# Fitting a minibinder to a TetR-like C-terminal domain

The surface this binder covers is largely helical, with hydrophobic side chains bordered by loops and charged residues. It belongs to a TetR-like C-terminal domain-containing protein from Bacillota, and the 86-residue minibinder lays two helices across it. All structures and outcomes here are model predictions, untested by experiment.

Target sequence: MLASKGAPYLGNHFIELVTYKLEDEVNVAEGVNSGLRKDAVKQFFGQAIVGLIEWWFINGMPFSPEVLAEHLGILIGRNL

Starting binder: SPLRRLLPFLLPELSVLEEEFADKLAEFIVAKNRFRAAEGGGGEELRREERRYRRARREFFSAARRLLRLLPAIRRVEEELEEEEQ

Co-folded model of the target and the binder:
Amino acid sequence: MLASKGAPYLGNHFIELVTYKLEDEVNVAEGVNSGLRKDAVKQFFGQAIVGLIEWWFINGMPFSPEVLAEHLGILIGRNL
Amino acid sequence: SPLRRLLPFLLPELSVLEEEFADKLAEFIVAKNRFRAAEGGGGEELRREERRYRRARREFFSAARRLLRLLPAIRRVEEELEEEEQ
């Protein structure tokens, strides 16, 4: 789901940027993900975060940016 | 088309906001890890790490909102350009 008519820059570059940041200074395999491979968890959450934003954008932004930002923060806080 | 000329101005802003989003995401997760680690100890360290976590969380919300608010504007410009080609 990286090919977007309206935001190709949002796809490939953004996913790479997000996943890069999740690896260098961030341990995503702590807490609830303890015991899992860091590389797998990094990819899962990087793809999920960017994929949710792309899904929202491709589907015509069915709810406000504020609601999406709130859901992202809550989901991240619960699962990382 | 004059609308196609707007994208070069919007795209640099998108790039900045994407970088801020990714930076604040990393800071949010690091702060949560530190807060989780402090829960075992309690006291002043716990309160300090909780405040840092809440700040990092607020900053992530702010970065996310700024990035996501730009996307409707980009969508509108792209839709207008597509209509001009029809």

Each candidate is compared with the parent, the best design so far. Mutations are always in the binder, and the residues they contact are the target's.

## The hydrophobic face

Binder Leu14 grazes Tyr9, and Phe60 rests on Leu72, Gly73 and Ile76. What do Leu14Ile and Phe60Lys do?

Prediction: Binding is essentially unchanged, so the parent stays. Ile14 finds no steady partner, while Lys60 hydrogen-bonds to the Gly73 backbone, perhaps offsetting the lost aromatic packing.

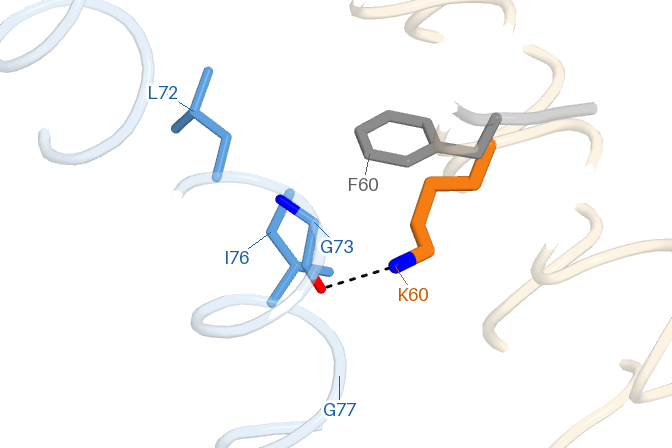
Phe60Lys beside target Leu72, Gly73 and Ile76, with the old side chain gray, the new one orange and target residues blue. Each close-up shows one of several predicted models, with close polar atoms joined by dashes; only those that persist from model to model count as bonds in the text.

Binder Glu18 lies against Phe14, and Leu71 against Leu10, Trp56 and Phe57. How does a candidate with Glu18Ile and Leu71Ile fare?

Prediction: Binding is reduced. Ile18 still meets Phe14, but Ile71 retains only Phe57. Either mutation, or their combination, could be responsible.

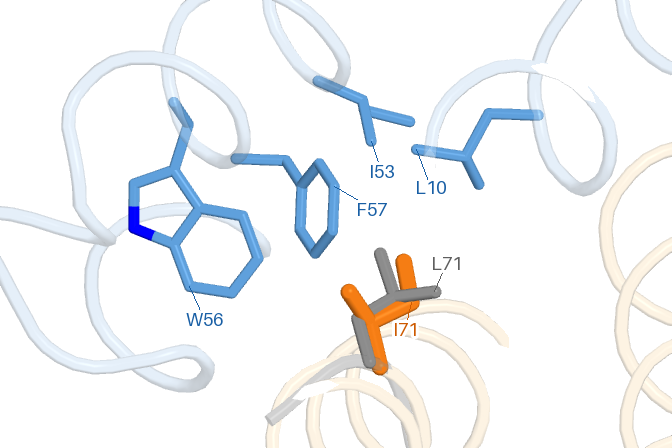
Leu71Ile with target Leu10, Trp56 and Phe57.

What follows from Phe21Tyr and Ile29Phe? Binder Phe21 nestles among Phe14, Val18, Ile49 and Leu72, while Ile29 touches Val26 and Leu80.

Prediction: Little changes in binding. Tyr21 gives up Val18 and Leu72, whereas Phe29 adds Leu22, Val28 and Phe45. The gains and losses may cancel.

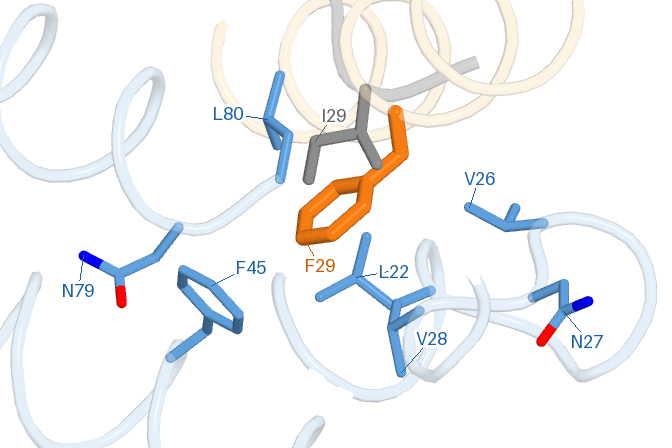
Ile29Phe with target Leu22, Val26, Val28, Phe45 and Leu80.

Binder Arg36 touches Gly31, forms a salt bridge with Glu30 and hydrogen-bonds to the Leu80 backbone. Arg69 touches Pro65 and pairs with Glu66. What happens with Arg36Glu, Arg69Glu and, in the hydrophobic cluster just described, Phe21Trp?

Prediction: Binding is greatly reduced. Glu36 loses every steady contact, Glu69 sits near the like-charged Glu66, and Trp21 trades Val18 and Leu72 for Ile53. Losing the arginine's hold on the Glu30 loop is one plausible cause.

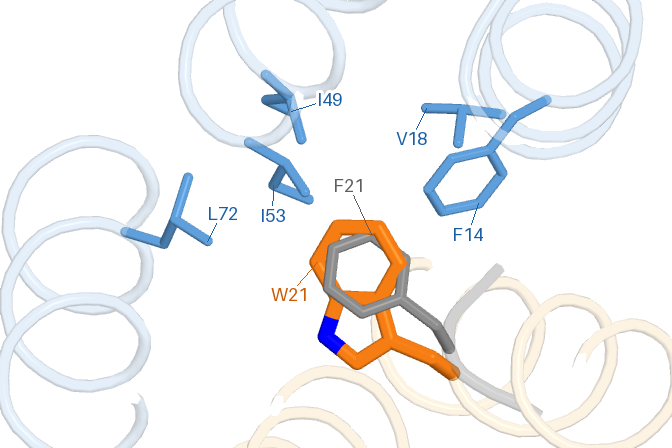
Phe21Trp among target Phe14, Val18, Ile49, Ile53 and Leu72.

Binder Lys32 hydrogen-bonds to the Gly77 backbone and leans on Leu80. The binder's Leu68 occupies a pocket formed by target Ile53, Trp56, Pro65, Leu68 and Ala69. What about Lys32Gln with Leu68Trp?

Prediction: The candidate's binding is sharply reduced. Gln32 only brushes Gly77, while Trp68 adds Leu72 and a hydrogen bond to the Pro65 backbone. Despite those additions, the large ring may crowd the pocket, and the lost lysine bond may also matter.

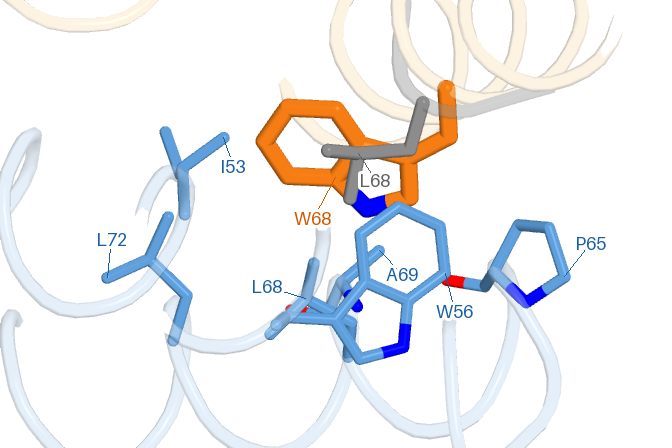
Leu68Trp with target Ile53, Trp56, Pro65, Leu68 and Ala69.

## The rim around target Val26 and Lys21

Binder Ile29 meets Val26 and Leu80, and across the interface Phe61 covers Ala69, Glu70 and Gly73. How do Ile29Val and Phe61Lys affect binding?

Prediction: Binding is improved, and this candidate becomes the parent. Val29 keeps both partners, while Lys61 leaves Ala69 and forms a salt bridge with Glu70. Charge pairing may help at this acidic edge, though neither mutation is tested alone.

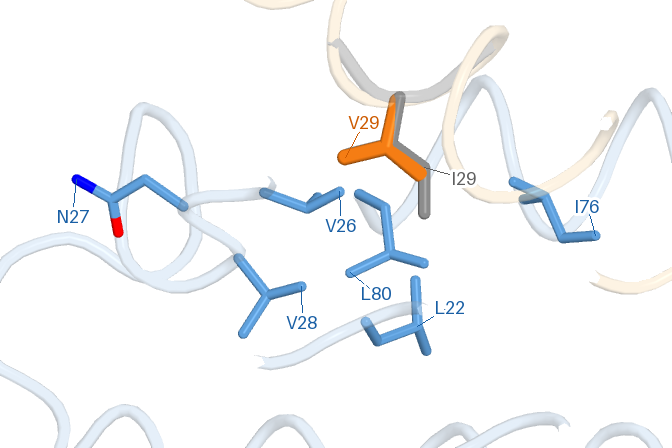
Ile29Val with target Val26 and Leu80.

In this parent, binder Glu19 pairs with Lys21, Val29 touches Val26 and Leu80, and Glu85 has no steady partner. What comes of Glu19Arg, Val29Ala and Glu85Leu?

Prediction: Binding stays about level. Arg19 loses the salt bridge and skims Leu17, and Leu85 remains unengaged. Ala29 still reaches both partners, suggesting that a small side chain suffices.

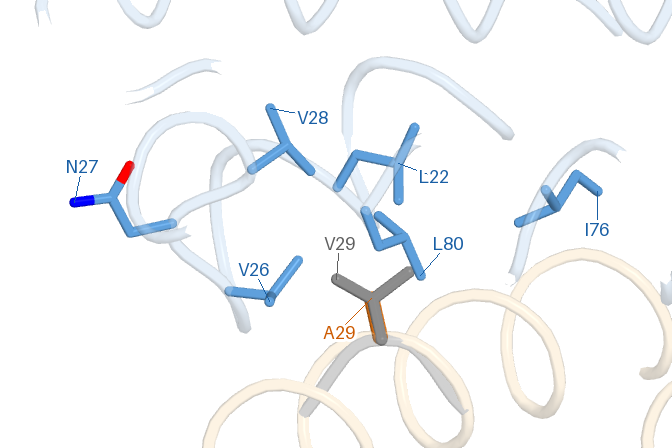
Val29Ala with target Val26 and Leu80.

What if the mutations are Glu19Tyr, Ala22Ser and Arg69Leu? Binder Glu19 and Arg69 pair with Lys21 and Glu66 respectively, and Ala22 tucks against Leu17, Val18 and Lys21.

Prediction: Binding is practically unchanged. Tyr19 lies along Leu17 and Lys21, hydrogen-bonding to the latter. Ser22 preserves alanine's contacts, and Leu69 touches only Pro65. Both salt bridges appear replaceable.

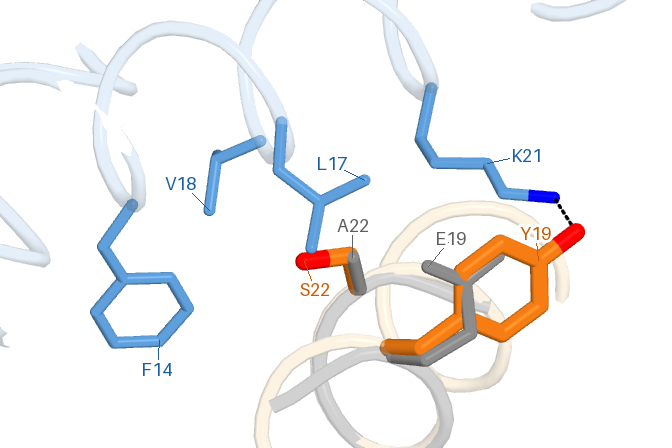
Ala22Ser and Glu19Tyr with target Leu17, Val18 and Lys21.

## The target's C-terminal stretch

Binder Phe28 rests on Ile76, Lys32 bonds to the Gly77 backbone and touches Leu80, and Tyr53 grazes Gly77. What is the effect of Phe28Thr, Lys32Phe and Tyr53Asn?

Prediction: Binding is much reduced. Thr28 and Asn53 make no steady contact, and Phe32 keeps only Leu80. Removing both packing and a hydrogen bond probably loosens this end of the interface.

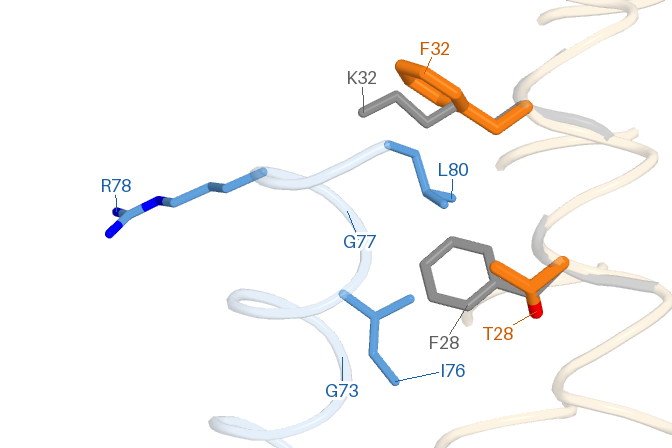
Lys32Phe and Phe28Thr with target Ile76, Gly77 and Leu80.

Binder Lys32 holds Gly77 and Leu80, Phe60 covers Leu72, Gly73 and Ile76, and Leu71 meets Leu10, Trp56 and Phe57. How do Lys32Asp, Phe60His and Leu71Met play out?

Prediction: Binding is reduced, and the binder shifts on the target. Asp32 barely reaches Ile74 and Gly77, His60 hydrogen-bonds to the Ala69 backbone, and Met71 exchanges Trp56 for Tyr9. Aspartate cannot donate lysine's hydrogen bond, which may contribute, but the shift obscures individual effects.

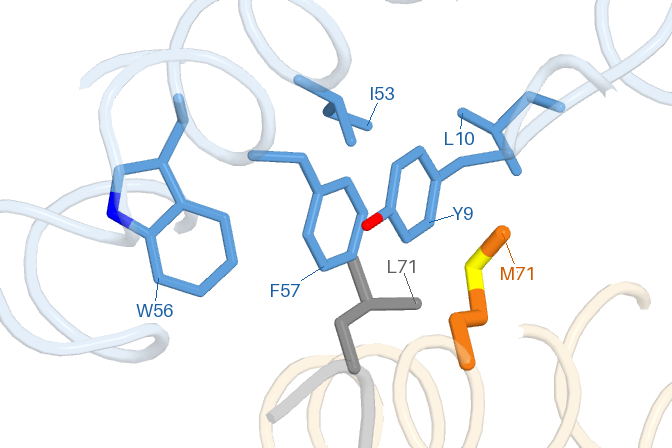
Leu71Met with target Tyr9, Leu10, Trp56 and Phe57.

## Around target Tyr9 and Pro65

Binder Glu18 touches Phe14, Val30 touches Val26, and Pro72 touches Met61. What do Glu18Lys, Val30Lys and Pro72Val bring?

Prediction: Binding is improved, and all three pass into the new parent. Lys18 adds a hydrogen bond to the Tyr9 backbone, Lys30 keeps Val26, and Val72 extends to Trp56 and Pro65. The added bond and packing could both help, and valine may disturb the helix less than proline.

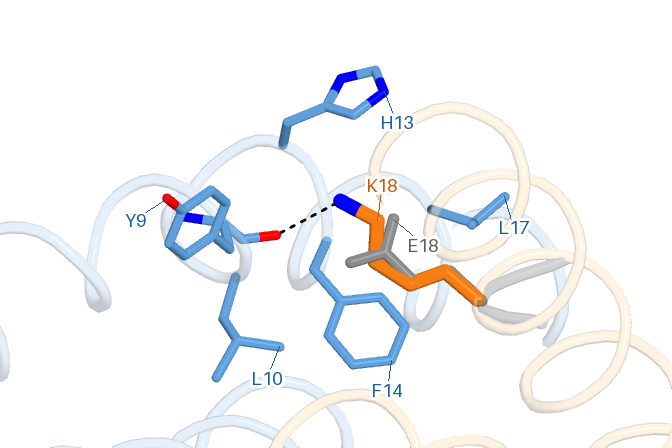
Glu18Lys with target Tyr9 and Phe14.

Binder Pro8 has no steady partner, while Arg69 touches Pro65 and pairs with Glu66. What results from Pro8Ala and Arg69Glu?

Prediction: No appreciable change in binding appears. Ala8 stays unengaged, and Glu69 keeps Pro65 without the salt bridge. This suggests that the earlier large loss involving Arg69Glu owes more to Phe21Trp or Arg36Glu.

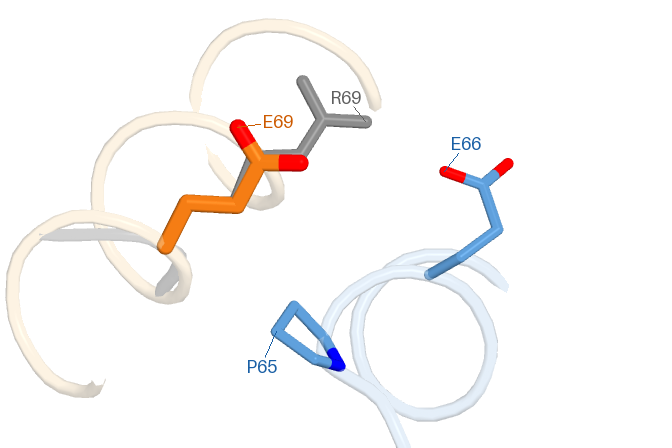
Arg69Glu with target Pro65 and Glu66.

How does Lys30Leu combine with Leu71Ile? Binder Lys30 lies on Val26, and Leu71 on Leu10, Trp56 and Phe57.

Prediction: Binding is roughly unchanged. Leu30 skims Glu25 and Val26, and Ile71 again keeps only Phe57. That thinner packing seems tolerable here, so the earlier reduction may reflect Glu18Ile or the different parent.

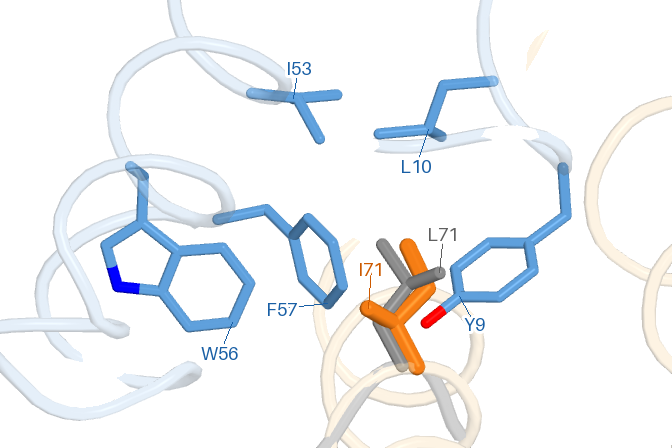
Leu71Ile with target Leu10, Trp56 and Phe57.

Binder Leu14 touches Tyr9, Leu68 fills the pocket beside Trp56, and Arg69 pairs with Glu66. What about Leu14Phe, Leu68Tyr and Arg69Lys?

Prediction: This time binding is reduced. Phe14 adds Leu10, while Tyr68 and Lys69 keep their predecessors' partners, so these contacts do not explain the loss. As with tryptophan, a ring at binder position 68 may fit poorly.

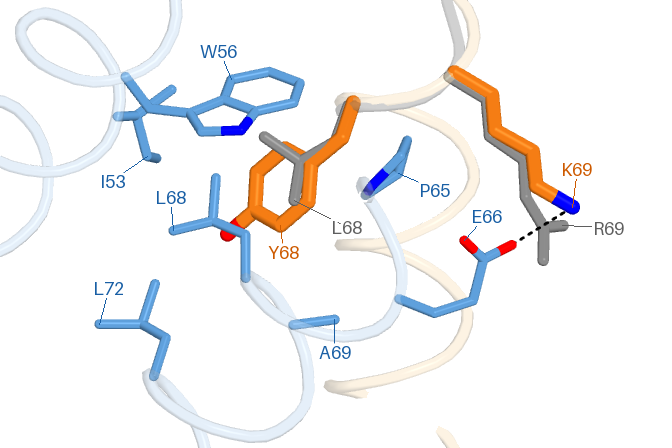
Leu68Tyr and Arg69Lys with target Ile53, Trp56, Pro65 and Glu66.

## The flank at target Glu70

Binder Asp23 pairs with Lys21, and Lys61 pairs with Glu70 while touching Gly73. What do Asp23Glu and Lys61Ile do?

Prediction: Binding is nearly unchanged, although both salt bridges disappear. Glu23 just brushes Lys21, and Ile61 settles on Ala69 and Gly73, where packing may compensate.

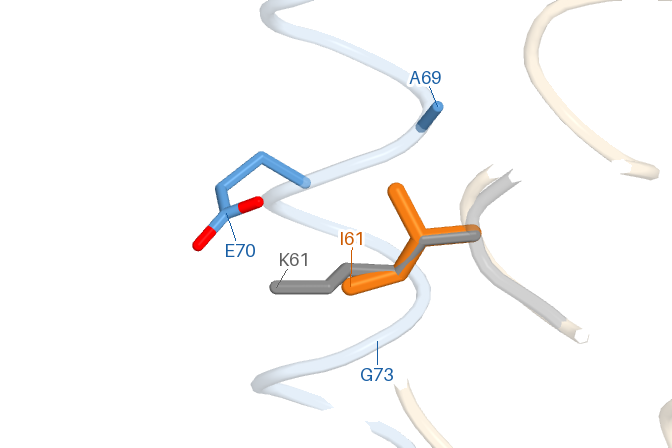
Lys61Ile with target Ala69, Glu70 and Gly73.

Binder Leu7 grazes Tyr9, Leu11 rests on it, and Lys61 pairs with Glu70. How does a candidate with Leu7Tyr, Leu11Met and Lys61Arg compare?

Prediction: Binding remains about the same. Tyr7 has no steady partner, Met11 keeps Tyr9, and Arg61 only skims Glu70 and its neighbors. The Glu70 salt bridge again looks dispensable, so it may not explain the earlier gain.

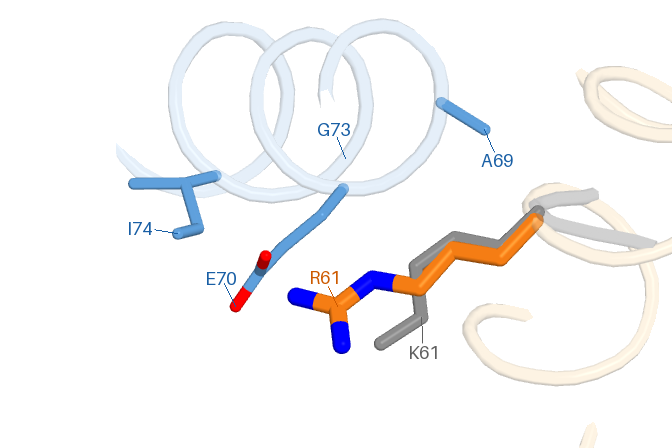
Lys61Arg with target Ala69, Glu70, Gly73 and Ile74.

## What the target asks of a binder

The best design carries Glu18Lys, Ile29Val, Val30Lys, Phe61Lys and Pro72Val. Its interface is confidently modelled, and its predicted binding is improved over the start.

Final binder: SPLRRLLPFLLPELSVLKEEFADKLAEFVKAKNRFRAAEGGGGEELRREERRYRRARREFKSAARRLLRLLVAIRRVEEELEEEEQ

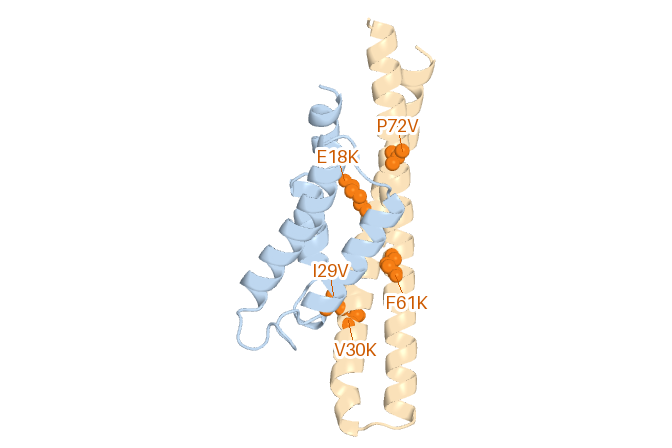
The whole final complex, with the target pale blue, the binder pale orange and side chains that differ from the start as orange spheres.

The predictions favor a hydrophobic center built from binder Phe21, Leu25, Phe28 and Leu68, with Val72 reaching target Trp56 and Pro65. Around it they favor long, positive side chains that donate hydrogen bonds to the target's backbone: binder Lys18 to Tyr9, Lys32 to Gly77, and Arg36 to Leu80, with the arginine also pairing with Glu30.

Binder positions 19, 29, 30, 61 and 69 accept varied side chains, and the salt bridges to target Lys21, Glu66 and Glu70 appear optional. The changes to avoid in the binder are aromatic rings at 68, tryptophan at 21, threonine at 28, glutamate at 36 and replacement of Lys32. Each appears only alongside other mutations, so its individual cost remains an inference.